The target was LptC from Mucilaginibacter, a periplasmic component of the transporter that exports lipopolysaccharide. The site consisted of beta strands and adjoining loops, mixing aromatic, aliphatic and charged side chains.

Target sequence: MKPLLFLSVFALILFGCNHGTKHAEANLDELTNHLKPGKHNYLAVFEKDSAKLTLDIGTYGKISGQMSVKYSDTSTVERQATDGTLMKAEFKGDTLRADYSFSSGPSGQNKYVNPVAFLHKGDTLIMGYGRVLNYLGRNYFDPATPIGFEKSKFRFVPVK

The starting minibinder had 81 residues: DITVSLSASDDKDKYKVKVSVDDDGDDIFVAPFPRDKGKYEVSSDNGVTVVVSKRGGFFHIFIKKDNKDYYFIKPESSSSQ

Every structure and effect described here was predicted by computation, and none was measured.

## Mutant 1: G56I, F58W and Q81M

The binder's G56 hydrogen-bonded through its backbone to target D49, F58 packed against target V69, M127 and F154, and Q81 had no steady partner. Together, the substitutions were predicted to be strongly destabilizing for binding. No reliable pose emerged, possibly because two interface positions had grown bulkier, and the starting design was retained.

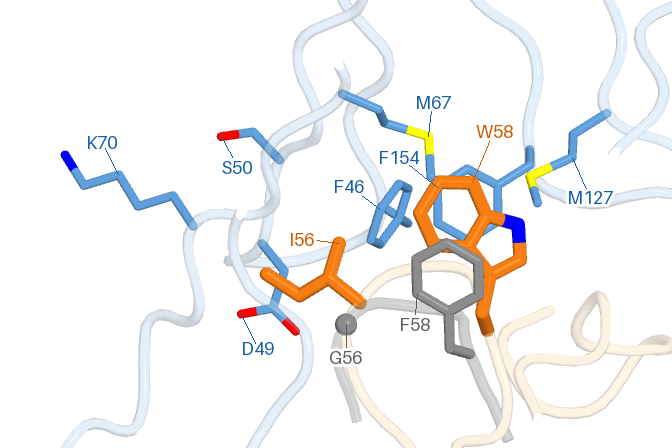
F58W and G56I overlaid on the earlier pose near target D49, M127 and F154, with old side chains gray, new ones orange and target residues blue. Dashes in these pictures mark polar contacts in a single prediction; the text counts only contacts that most of the models share.

## Mutant 2: V4L and R55W

Binder V4 paired its backbone with target V132, while R55 lay against target Y71 and hydrogen-bonded to target D73 and Q80. Predicted binding worsened sharply. The complex could not be modelled with confidence, leaving the responsible substitution unidentified.

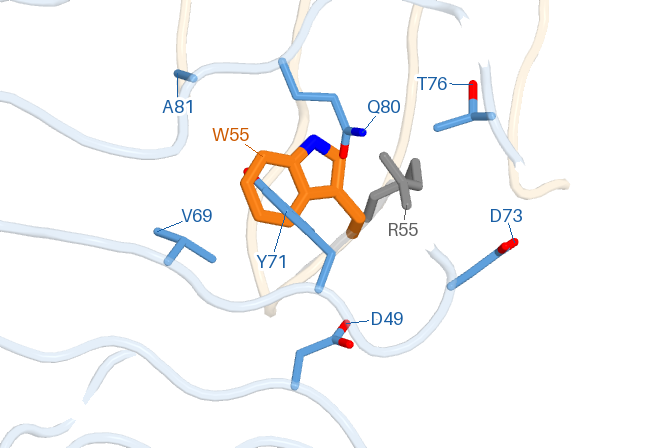
R55W overlaid on the earlier pose near target Y71, D73 and Q80.

## Mutant 3: G56I and I73L

Binder G56 bonded to target D49, and I73 touched target Y100 and made a backbone hydrogen bond to target N114. This mutant was a far weaker predicted binder than the start. Its placement was uncertain; branched isoleucine may have been unable to adopt the loop shape that glycine allowed.

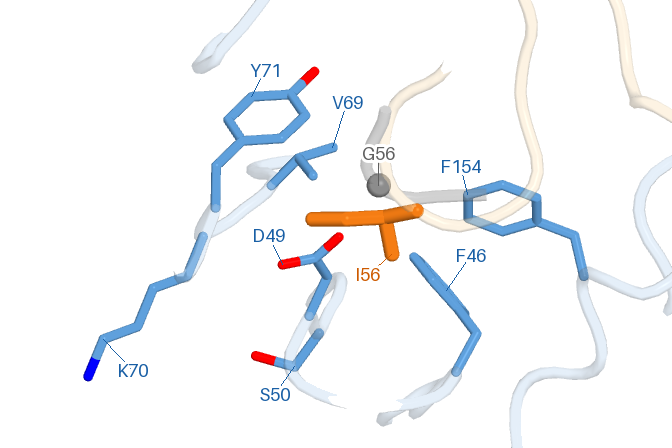
G56I overlaid on the earlier pose near target F46, D49 and V69.

## Mutant 4: Y71F and S77A

The binder's Y71 nestled among target Q80, A81, F102, S104 and Y112, hydrogen-bonding to the A81 backbone. Binder S77 touched target Y129 and K151. Following the substitutions, predicted binding was reduced. No dependable pose was found, but phenylalanine lacks the hydroxyl that bonded to A81, a plausible cost.

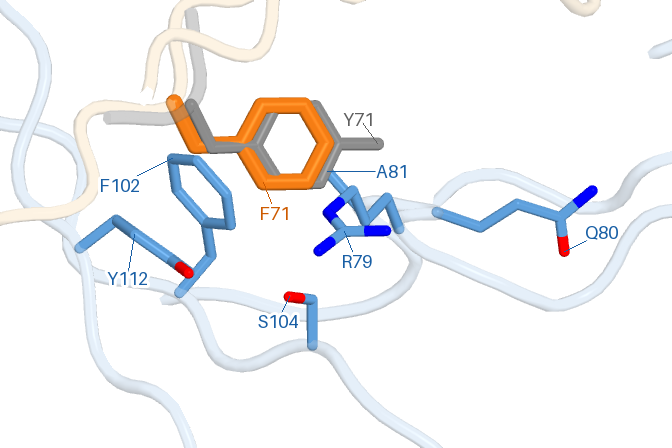
Y71F beside target Q80, A81, F102 and Y112.

## Mutant 5: T3A and S5E

Binder T3 rested on target R131 and L133, whereas S5 made no lasting contact. The pair shifted predicted binding favorably, and this mutant became the best design so far. A3 only grazed the target, but E5 packed against R131 and formed a salt bridge with it. That pairing may have outweighed a lost bridge between binder E76 and target K153.

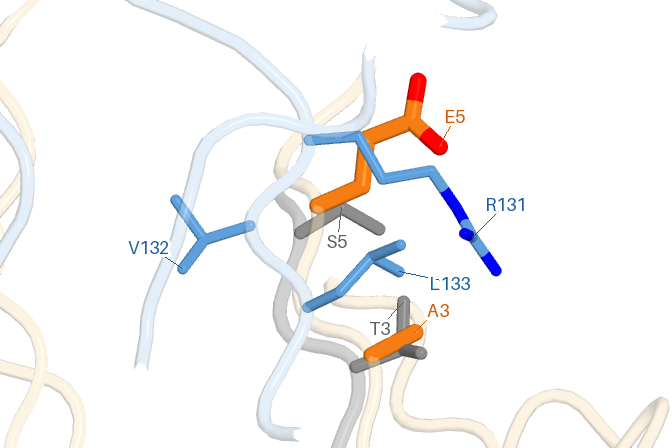
T3A and S5E beside target R131, V132 and L133.

## Mutant 6: E5A and Y71W

Binder E5 held the salt bridge to target R131, and Y71 occupied the pocket around target F102 and Y112. The modelled effect was heavily destabilizing, and both substitutions were discarded. No credible pose remained. Alanine could not pair with arginine, and tryptophan may have been too large for the pocket.

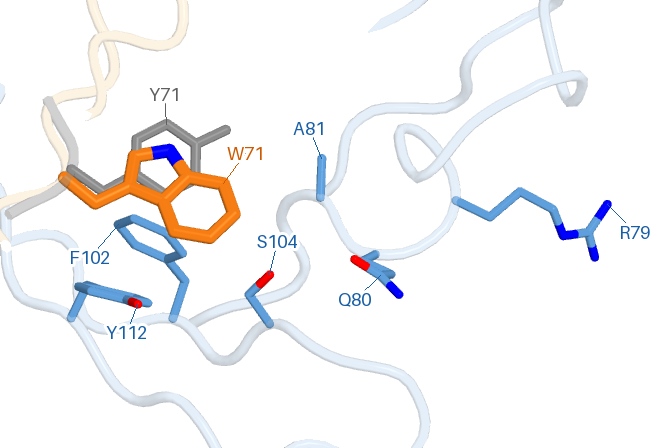
Y71W beside target Q80, A81, F102 and Y112.

## Mutant 7: I73L and S77I

Binder I73 contacted target Y100 and N114, and S77 lay against target Y129 and K151. Predicted binding improved, and both substitutions were carried forward. L73 kept the backbone bond to N114 and also reached target A81. I77 kept serine's partners, probably covering the tyrosine ring and lysine's hydrocarbon stem better. The binder's E76 salt bridge returned as its E5 bridge disappeared. Leucine's acceptance here pointed toward G56I as the liability in mutant 3.

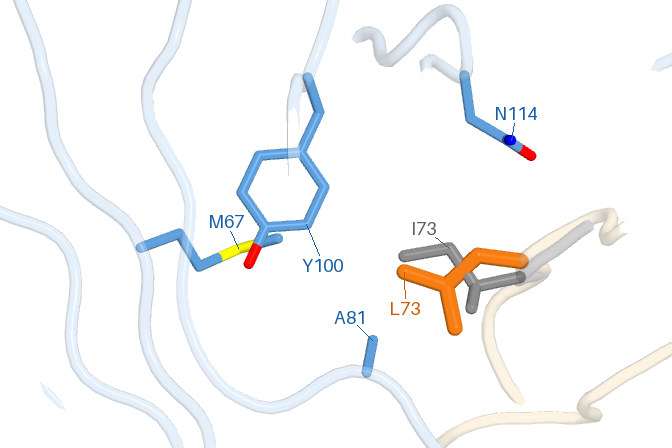
I73L beside target A81, Y100 and N114.

## Mutant 8: D1M, P32E and S78A

Binder D1 touched target Y135, P32 had no steady partner, and S78 paired its backbone with target K151. The mutant was a stronger predicted binder and became the best design so far. M1 stayed on Y135, E32 gained no stable contact, and A78 added packing against target K151 and K153. Less polar side chains may have suited these surfaces, though no substitution was tested alone.

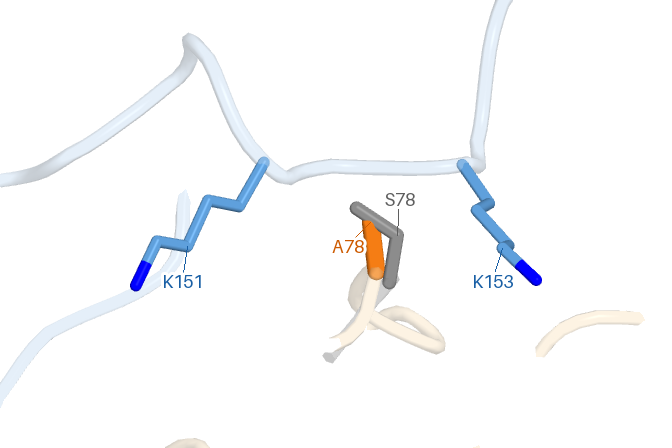
S78A beside target K151 and K153.

## Mutant 9: I2V and I77Q

Binder I2 paired its backbone with target N134, and I77 packed against target Y129 and K151. After these substitutions, predicted binding declined, and neither was kept. V2 preserved the pairing, but Q77 lost K151, and binder M1 left target Y135. Polar glutamine was probably a poorer match for the lysine stem.

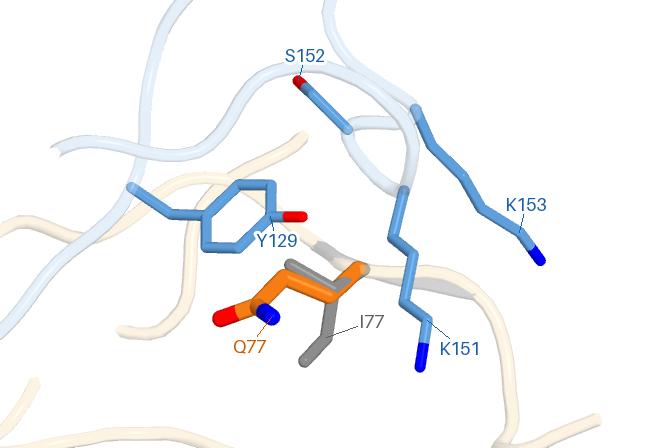
I77Q beside target Y129 and K151.

## Mutant 10: V4A and I77S

Binder V4 bonded to the backbone of target V132, and I77 spanned target Y129 and K151. Placed in the best design so far, the pair shifted predicted binding very unfavorably, leaving no trustworthy pose. Serine had served at position 77 in the starting design, so the loss of valine, a good strand former, may also have contributed.

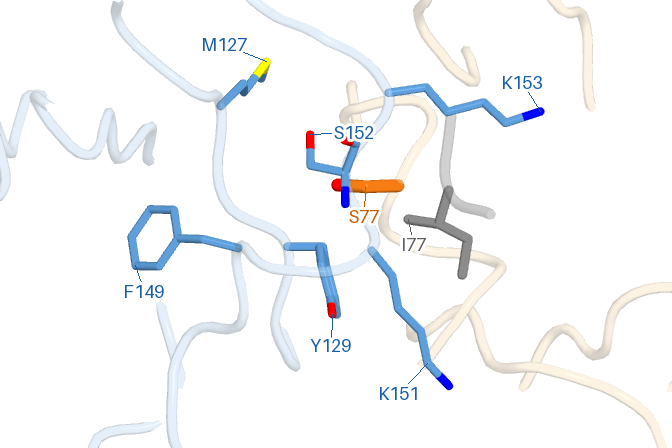
I77S overlaid on the earlier pose near target Y129 and K151.

## Mutant 11: A3G and R55F

Binder A3 brushed target residues R131 to L133, while R55 packed on target Y71 and hydrogen-bonded to target D73 and Q80. The substitutions were about neutral for predicted binding and were not adopted. G3 remained peripheral, and F55 kept only the Y71 packing. Arginine's hydrogen bonds thus appeared dispensable, although a new bond from binder S20 to target R131 may have compensated.

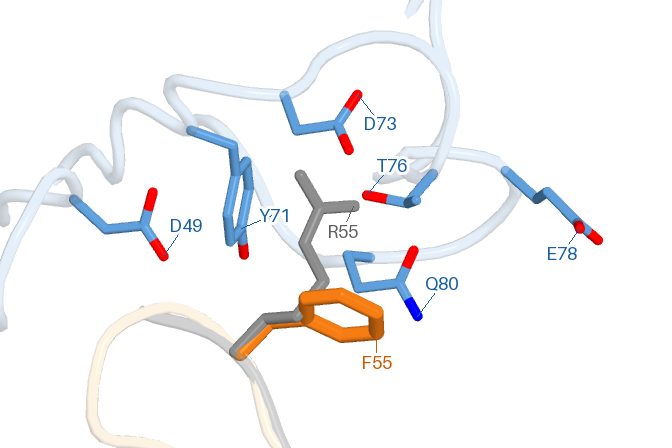
R55F beside target Y71, D73 and Q80.

## Mutant 12: F62P and L73F

Binder F62 leaned on target R79, and L73 on target Y100. Predicted binding worsened, and the mutant was set aside. F73 added packing against target F102 and N114, but P62 made no steady contact, and binder R55, H60 and Y71 all lost target Q80. Proline may have distorted its strand, or the larger ring may have displaced neighboring residues.

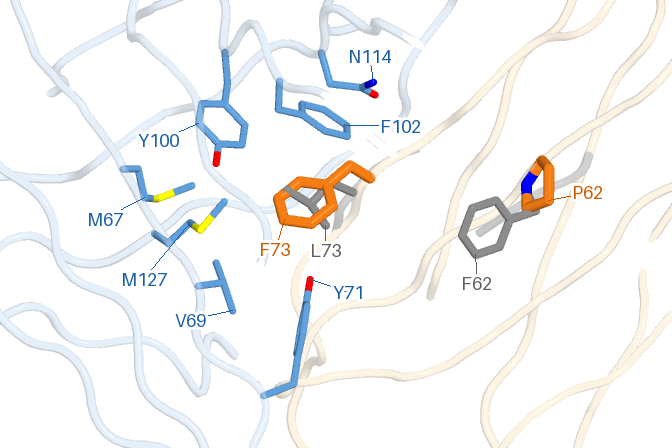
L73F and F62P, with target Y100, F102 and N114.

## Mutant 13: A78E and S79L

Binder A78 paired its backbone with target K151 and packed against that lysine and K153; S79 scarcely reached K151. The mutant was a comparable predicted binder and did not replace the best design so far. E78 retained the backbone bond and K153 contact without forming a salt bridge, and L79 found no partner. The backbone probably mattered more here than the side chains.

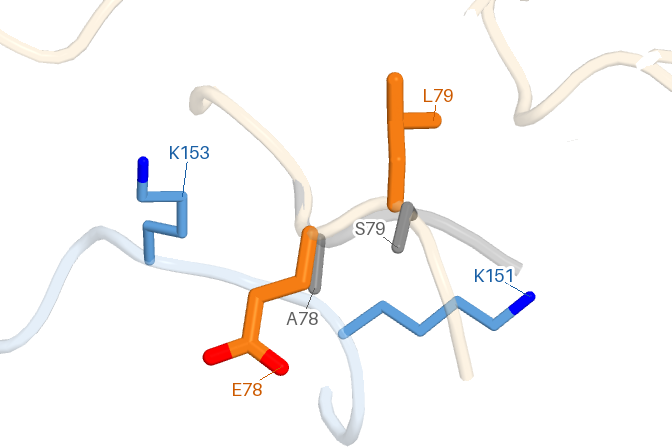
A78E and S79L beside target K151 and K153.

## Mutant 14: D69N and Y71L

Binder D69 skimmed target Y112, while Y71 packed against target Q80, F102 and Y112 and bonded to target A81. Following the substitutions, predicted binding was reduced, and both were dropped. N69 remained marginal. L71 kept the aromatic partners but lost Q80 and the A81 bond, again suggesting that the pocket suited tyrosine's ring and hydroxyl together.

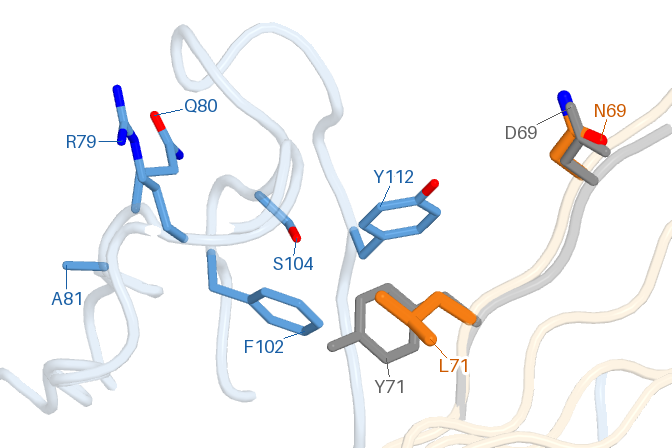
Y71L and D69N, with target Q80, A81, F102 and Y112.

## Mutant 15: V4M and G56Y

Binder V4 and G56 made backbone hydrogen bonds to target V132 and D49, respectively. The pair shifted predicted binding steeply downward and was rejected. M4 kept its pairing. Y56 packed against target D49, V69 and Y71 but lost the hydrogen bond, and neighboring binder residues lost contacts with target R79 and Q80. The added bulk may have pushed this edge of the binder out of position.

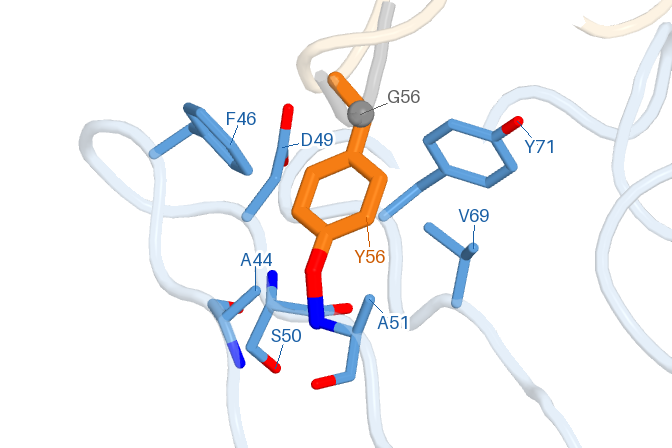
G56Y beside target D49, V69 and Y71.

## Mutant 16: E76G and S79D

Binder E76 both packed against target K153 and paired with its backbone, while S79 lay at the fringe of target K151. The substitutions were predicted to be severely destabilizing for binding. G76 kept only the backbone bond, and D79 remained peripheral. Glycine probably loosened the loop while removing a negative charge near the lysine.

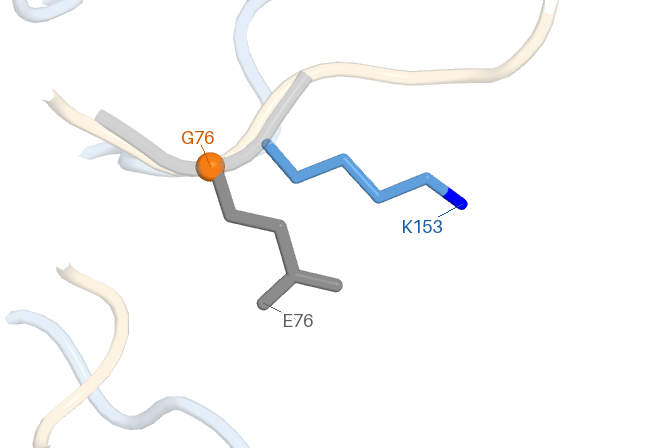
E76G beside target K153.

## What the target favored

The best design overall was mutant 8, carrying D1M, T3A, S5E, P32E, I73L, S77I and S78A. It had a confidently modelled interface and far better predicted binding than the start.

Final sequence: MIAVELSASDDKDKYKVKVSVDDDGDDIFVAEFPRDKGKYEVSSDNGVTVVVSKRGGFFHIFIKKDNKDYYFLKPEIASSQ

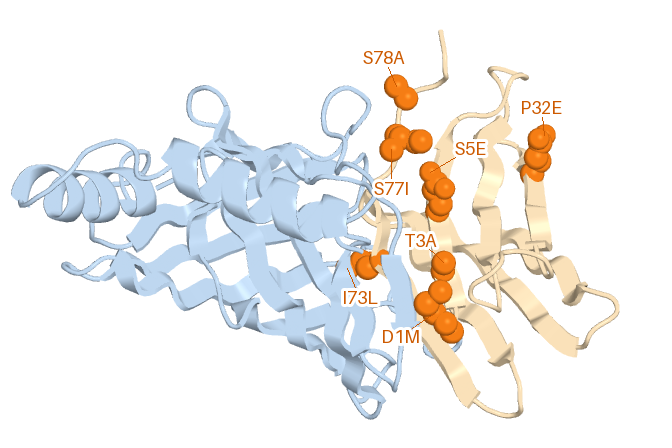
The final complex, with the target pale blue, the binder pale orange and side chains differing from the start shown as orange spheres.

The predictions favored backbone pairing at two places: binder I2 and V4 with target N134 and V132, and binder E76 and A78 with target K153 and K151. Between these anchors, they favored tyrosine at binder position 71 for the target's F102 and Y112 pocket, leucine at 73 against target Y100, and hydrophobic isoleucine at 77 against target Y129 and K151. Binder F58 and P75 covered the nonpolar patch at target M127 and F154. Glutamates at binder positions 5 and 76 suited target R131 and K153, although their salt bridges came and went.

Binder positions 3, 55, 78 and 79 tolerated some variation. The predictions argued against bulk at 56, replacement of V4 or Y71, proline at 62 combined with phenylalanine at 73, and glycine at 76. Because every mutant combined substitutions, these single-position preferences remained inferences.